# Side chains at a minibinder's interface with a carboxypeptidase

An arginine on a target loop stood out at this site, offering a positive charge at an interface that also took in a largely nonpolar stretch of helix and loop. The target was a D-alanyl-D-alanine carboxypeptidase family protein from Ralstonia pseudosolanacearum, and its partner was a 64-residue minibinder.

Target sequence: MTVQQITPNVIIWVSYCPVGTHRDRDICISNQPTQPQCPVAALTPITDPIALQHENGQYSGGHPDLDHVTQATRDGTACIVQHALAQAPGTNVHPTSGFRPPAYQQHIREVWDKWQQLQNNNNPACASLKEAVHTEWMKHGPFAHQPGATSNHSSGKAVDIGGVPQGNADAIGSQCNMRRPVPNDRVHYEPN

Starting binder sequence: VPKLNYPLSPEDQAIFEELYERLLKPGITKAERIEVFEQIEKITGGRPLTEEFFAYLPFDNPLH

Here is the predicted structure of the unmutated complex.
């Protein structure tokens, strides 16, 4: 704002600043930054309440979101864990993923995309964003590939279960009315 | 222990395997997870980890 500022105890002795500048003490400074802003936009805020629960760690530490999966998925998961432990006692059989909100999937994809743009970016205007995105990148894990725009987990009909003996995983799944429909994703199960 | 698509020195491989075991702990915090992945980043030079690496970890993996 270049408009005058007058207080009872302040003498405005320079005058009014030109259009596009504002007063700072006894000089006029540009209303625009003196250096370019980072061309990479800040991370999109998460507003979906369930996605915020995921981002804030509600479903981390071995406690995936089985609250928002279908009953068939939940029952099949429990059945798979029980049958896997019966066949191989002492193995670490555990669900690792359940429901994934679309906004959470999109957030993690954005983190990956922006880390690709920032990891070799030395523009000083991007330093703060680079640090923030790097922290998010480490928090979600340094993935080899771009996360998908969508996920089968967003329907509530998918679960990832680690530690199932791989030689028997299809048979155990079948016993529990579950299948592994993604050949290259050995932990991913869906109800029939 | 999951295999990488690139070799590590024997010393770095041993450190990598120890770091992986820390990630497998069910109660790992987000802060410790960040710390472990930062150490992995130093060892790998920032090169990617495989989908198999994440398969058994106790946190959500968005590649599925």
């Amino acid at each position: 704002m270049t408009v005058q500022q007058i207080t009872p105890n302040v003498i405005i002795w320079v005058s009014y600043c030109p259009v596009g500048t504002h007063r700072d003490r006894d000089i006029c400074i540009s209303n625009q930054p003196t250096q370019p802003q980072c061309p990479v936009a800040a991370l999109t805020p998460i507003t979906d309440p369930i996605a915020l629960q995921h981002e804030n760690g509600q479903y981390s530490g071995g406690h995936p979101d089985l609250d928002h999966v279908t009953q068939a998925t939940r029952d099949g998961t429990a059945c798979i864990v029980q049958h896997a432990l019966a066949q191989a006692p002492g193995t670490n059989v555990h669900p690792t993923s359940g429901f994934r909100p679309p906004a959470y999937q999109q957030h993690i994809r954005e983190v990956w995309d922006k880390w690709q743009q920032l990891q070799n970016n030395n523009n000083p205007a991007c330093a703060s964003l680079k640090e923030a995105v790097h922290t998010e990148w480490m928090k979600h894990g340094p993935f080899a590939h771009q996360p998908g725009a969508t996920s089968n987990h967003s329907s509530g009909k998918a679960v990832d279960i680690g530690g199932v003996p791989q030689g028997n995983a299809d048979a155990i799944g079948s016993q529990c009315n579950m299948r592994r429909p993604v050949p290259n994703d050995r932990v991913h199960y869906e109800p029939n | 222990v999951p295999k990488l698509n690139y070799p590590l020195s024997p010393e770095d491989q041993a450190i990598f395997e120890e770091l992986y075991e820390r990630l497998l702990k069910p109660g790992i915090t987000k802060a410790e997870r960040i710390e472990v992945f930062e150490q992995i980043e130093k060892i790998t030079g920032g090169r990617p980890l495989t989908e198999e690496f994440f398969a058994y970890l106790p946190f959500d993996n968005p590649l599925h």

Every structure and binding outcome described here came from computation, not measurement. Each variant was built on the running best, initially the starting binder, and compared with it.

## The binder's loops and second helix

F59Y added a hydroxyl to binder Phe59, a loop residue that lightly brushed target Thr96 and His140. The variant's predicted affinity sank below that of the running best. Tyr59 kept only the faint contact with Thr96. The hydroxyl may have lacked a partner, but such sparse contacts explained little.

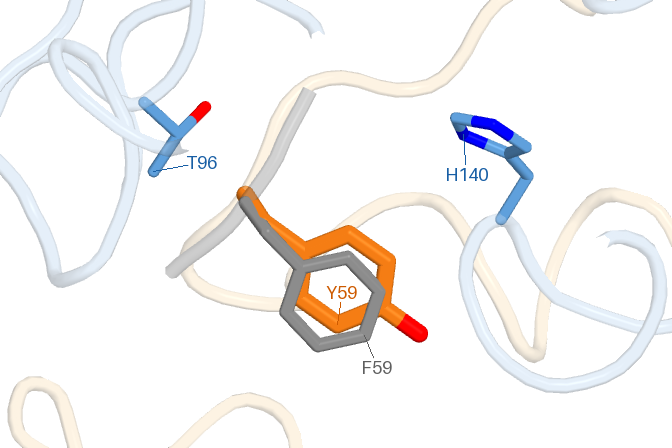
F59Y, with the old side chain in gray, the new one in orange, and target Thr96 and His140 in blue. Only one of the repeated predictions is pictured each time, with dashes for its possible hydrogen bonds; a bond that most other predictions lack is treated as absent in the text.

F37H replaced Phe37, which lay in the binder's second helix and rested against target Met138, Gly141 and Pro142. The modelled grip on the target loosened sharply. No reliable bound arrangement emerged, so there were no new contacts to inspect. Histidine's smaller, more polar ring probably suited this nonpolar patch poorly.

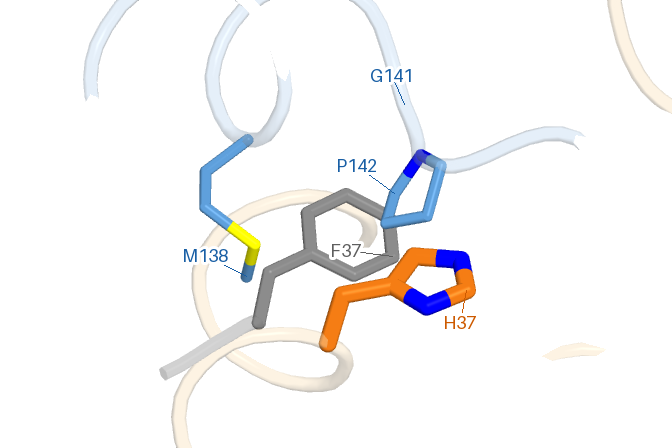
F37H beside target Met138, Gly141 and Pro142.

H64M changed the binder's C-terminal residue. His64 lay against target Asp185 and hydrogen-bonded to it, while its backbone bonded to target Ser151. The replacement was predicted to weaken binding. Met64 still touched Asp185, but both hydrogen bonds were gone, suggesting that this position needed a polar group.

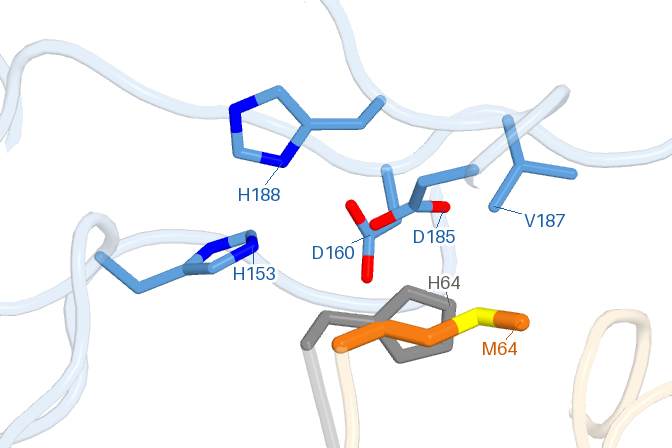
H64M among target His153, Asp160, Asp185, Val187 and His188.

I28V trimmed one carbon from binder Ile28, a loop residue that only grazed target Gly61. Predicted affinity stayed about level with the running best, and the replacement was not kept. Val28 grazed the same glycine, so the extra carbon had probably contributed little.

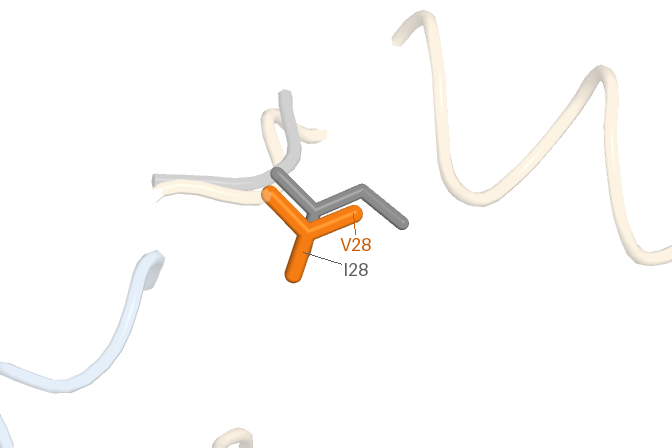
I28V, with no target residue near enough to be drawn.

L57F put an aromatic ring at binder Leu57, a loop residue in marginal contact with target Thr96. The variant's computed grip loosened. Phe57 engaged Thr96 no more closely, and binder Leu63 lost its contact with target Pro147. The added bulk may have disturbed the loop without gaining anything in return.

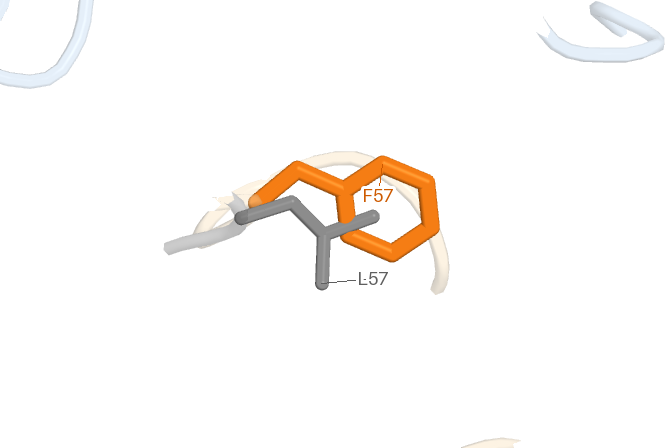
L57F, with no target residue within drawing range.

## The nonpolar stretch and the target's Arg100

F37Y+L63K altered two hydrophobic binder residues: Phe37, on target Met138, Gly141 and Pro142, and the tail's Leu63, on target Phe143, His145 and Pro147. Together they weakened predicted binding. Tyr37 kept the old ring's partners, whereas Lys63 held only His145. Elsewhere, binder His64 gained target Val182, but binder Pro48, Phe54 and Asp60 each lost a packing contact. A charged lysine was plausibly a poor substitute for leucine here, although neither replacement was tested alone.

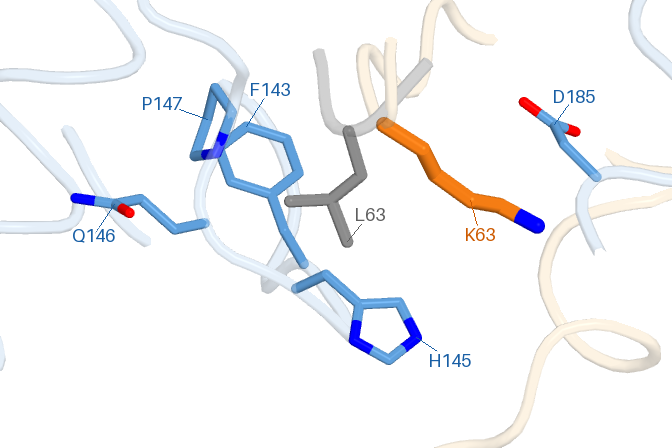
L63K near target Phe143, His145, Gln146, Pro147 and Asp185.

D60L removed the charge from binder Asp60, a loop residue that hydrogen-bonded to target Ser97 and lay against target Arg100 in a salt bridge. Predicted affinity fell far below the running best. The variant could not be placed on the target with confidence. Leucine branches like aspartate but can form neither polar interaction, which probably left the arginine without its countercharge.

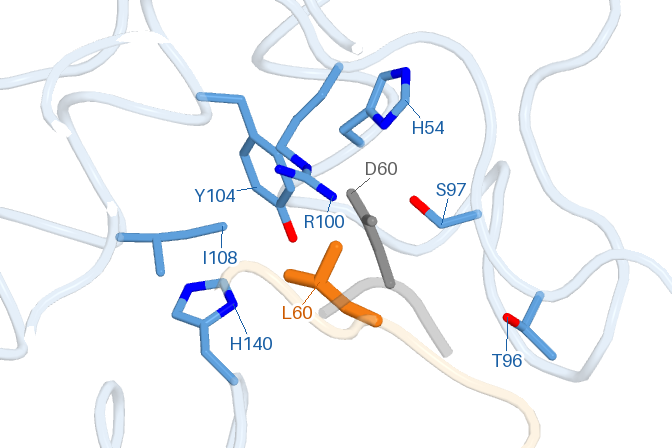
D60L with surrounding target residues, including His54, Ser97, Arg100 and Tyr104.

F37S exchanged the binder ring that covered target Met138, Gly141 and Pro142 for a small polar side chain. The modelled grip loosened greatly, and no dependable complex was obtained. Taken with F37H, this suggested that the patch needed a large nonpolar surface to cover it.

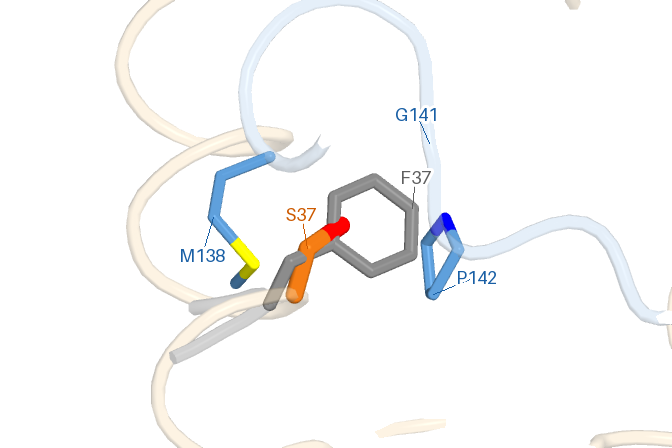
F37S beside target Met138, Gly141 and Pro142.

F54Y added a hydroxyl to Phe54, in the binder's third helix, where the ring met target Gly141, Pro142 and Phe143. The replacement was predicted to weaken binding. Tyr54 still lay against Pro142 and Phe143 and now hydrogen-bonded to their backbone, but it lost Gly141, and binder Leu63 came away from target Pro147. A hydroxyl must shed water to enter an interface, and the new bonds may not have repaid that cost and the lost packing.

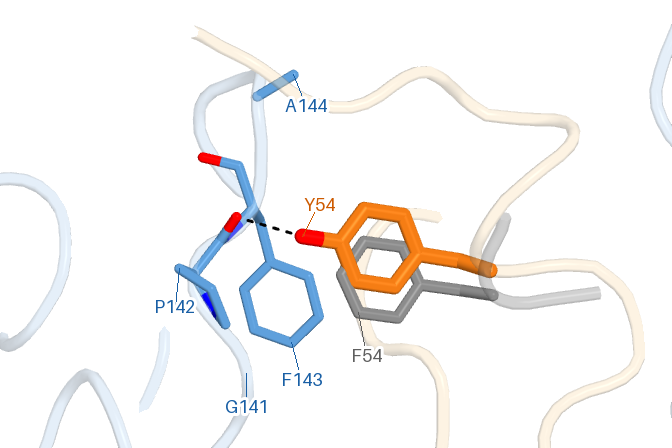
F54Y alongside target Gly141, Pro142, Phe143 and Ala144.

## Around the target's Lys139, Arg186 and Asp185

K30V+Y56D changed two separate parts of the binder. Lys30, in the second helix, hydrogen-bonded to the backbone of target Glu55 but also pressed against the like-charged target Lys139. Tyr56, in a loop, leaned on target Val187. The variant's predicted affinity rose above the running best, and both replacements were carried forward.

Val30 settled against target Ser60, Asp56 formed a salt bridge with target Arg186, and binder Pro62 gained contact with target Arg100. Relief of charge repulsion and the new ion pair were both plausible causes, and their shares could not be separated.

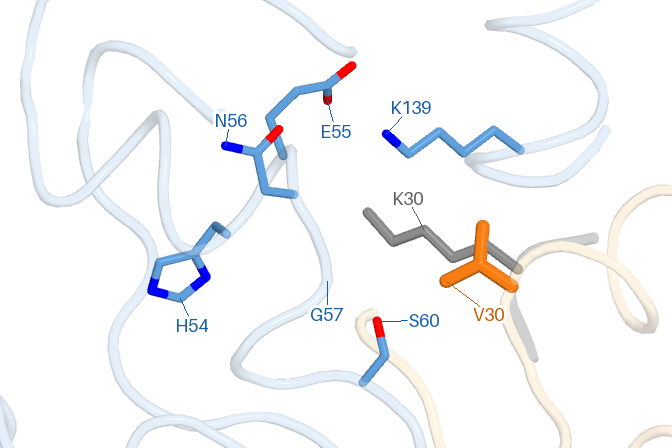
K30V near target His54, Glu55, Ser60 and Lys139.

A55S+D56E added a hydroxyl to binder Ala55, a third-helix residue that skimmed target Arg186 and Val187, and lengthened the Asp56 side chain that paired with Arg186. The computed grip loosened. Ser55 skimmed only Val187, while Glu56 lost the salt bridge and just reached target His94. Binder Leu63 also left target Phe143. Glutamate's extra length may have misplaced the charge, though the serine could also have been responsible.

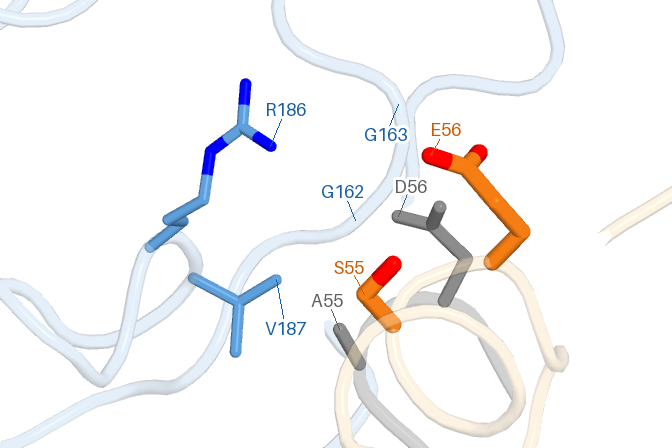
A55S+D56E with target Gly162, Gly163, Arg186 and Val187.

H64N placed an amide at the binder's terminus, where His64 had hydrogen-bonded to target Asp185 and, through its backbone, to target Ser151. The replacement strengthened predicted binding and joined the running best. Asn64 preserved those interactions, and its backbone added bonds to target Arg100 and His153. Binder Leu63 also gained a backbone bond with target Gly148. Unlike methionine, the compact asparagine could donate hydrogen bonds, and it probably let the tail sit closer.

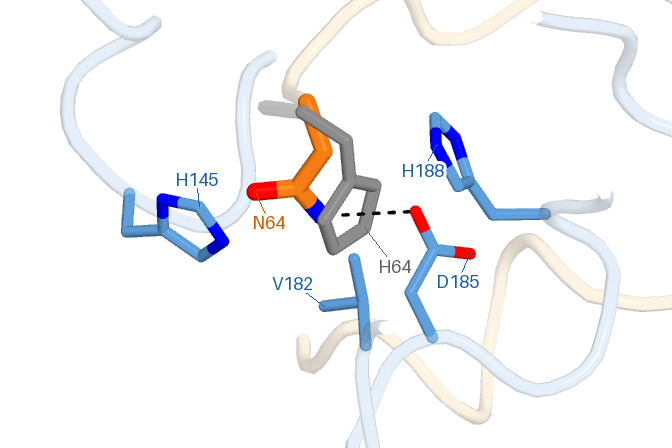
H64N among target His145, Val182, Asp185 and His188.

## The target helix bearing His134 and Trp137

E41I replaced Glu41 in the binder's second helix, which hydrogen-bonded to target His134 and lay against both it and Met138. Predicted affinity dropped below the running best. The binder shifted, and Ile41 met target Trp137, Met138 and Pro142. Binder Val30 and Phe37 gained packing, but hydrogen bonds from binder Arg33, Gly46 and Glu51 were lost. Isoleucine's nonpolar contacts apparently did not make up for the polar ones given up.

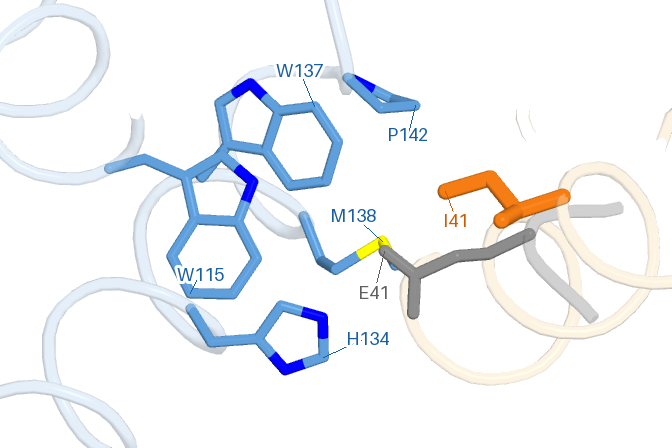
E41I beside target Trp115, His134, Trp137, Met138 and Pro142.

E41Y put an aromatic ring in place of the same glutamate, with its contacts to target His134 and Met138. The modelled grip tightened, and this variant became the running best. The binder shifted again, bringing Tyr41 against target Trp137, Met138 and Pro142. Binder Pro26 and Val30 gained target Gly61 and Lys139, respectively, and binder Arg33 switched from the backbone of target Ser60 to its side chain. Binder Ile34 and Gly46 each lost a contact.

Isoleucine had reached the same target residues, so the list of partners could not explain the difference. The broad ring may have fitted them better, or the accompanying shift may have been more favorable.

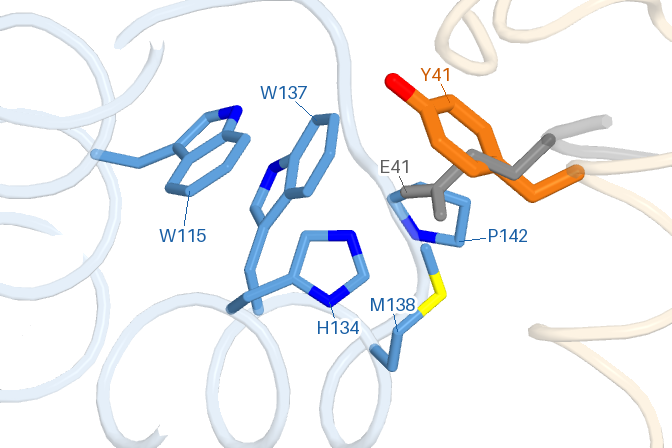
E41Y beside target Trp115, His134, Trp137, Met138 and Pro142.

## Contacts with the target's Val187 and Phe143

A55S, now made alone, changed a binder alanine that had come to rest against target Val187. The replacement greatly weakened predicted binding. Ser55 still touched Val187, but binder Pro26, Arg33 and Tyr41 lost their respective contacts with target Gly61, Ser60 and Pro142. A hydroxyl beside valine, or serine's lower helix preference, may have unsettled the fit, although the local contacts did not explain so large an effect.

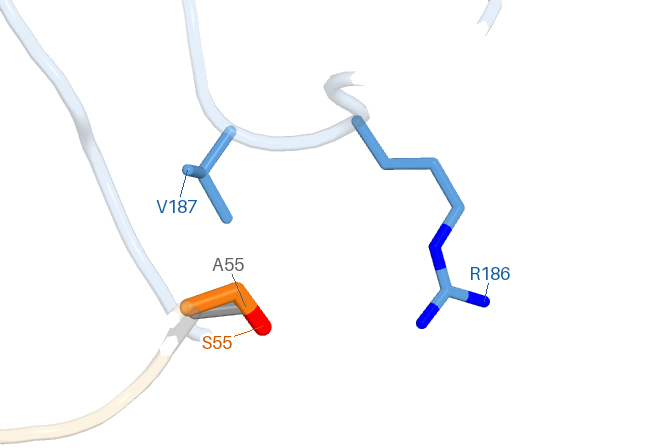
A55S next to target Arg186 and Val187.

P62H replaced binder Pro62, a tail residue seated on target Phe143. Predicted affinity sank far below the running best. The binder moved, and His62 met target Ala144, His145 and Asp185 instead. Binder Phe37 and Phe54 gained contacts, while Pro26, Val30 and Arg33 each lost one. Proline restricts the backbone, and it had probably held the tail in a shape that suited the rest of the interface.

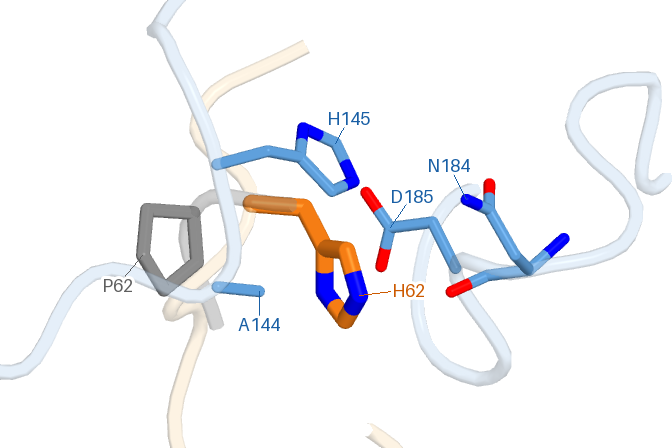
P62H, with the old binder laid onto the new pose, near target Ala144, His145, Asn184 and Asp185.

## The whole interface

The best design overall was the E41Y variant, which carried K30V+E41Y+Y56D+H64N relative to the start. It was predicted to bind far better than the starting binder, and its interface was modelled with confidence.

Final binder sequence: VPKLNYPLSPEDQAIFEELYERLLKPGITVAERIEVFEQIYKITGGRPLTEEFFADLPFDNPLN

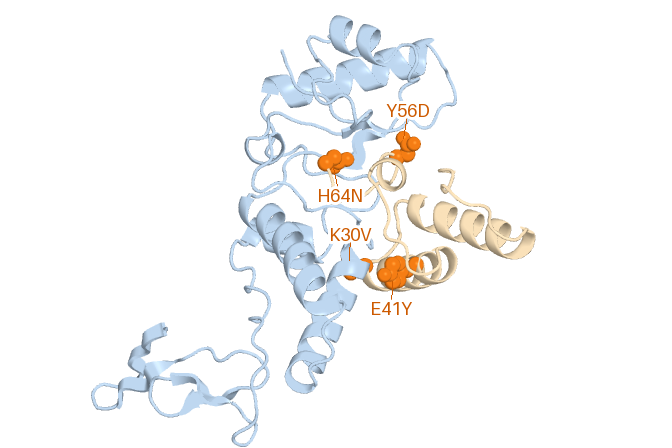
The final complex, with the target in pale blue, the binder in pale orange, and side chains that differ from the start as orange spheres.

The predictions favored aromatic cover for the target stretch from Trp137 to Phe143, supplied by binder Phe37, Tyr41 and Phe54. They also favored binder Pro62 and Leu63 against target Phe143, and a small, nonpolar Ala55 against target Val187.

In the polar regions, they favored short acidic side chains facing the arginines: binder Asp60 for target Arg100, and binder Asp56 for target Arg186. Asp56 was introduced only together with the neutral Val30 near target Lys139. The binder's terminus did best with a compact hydrogen-bonding residue, Asn64, which in the final model bonded to target Arg100 and Asp160 and rested on Asp185.

The predictions argued against smaller polar residues at binder position 37, a hydrophobic residue at 60 or 64, isoleucine at 41, extra bulk at 57 and histidine at 62. Added hydroxyls at 54, 55 and 59 were also disfavored, even where they made new hydrogen bonds.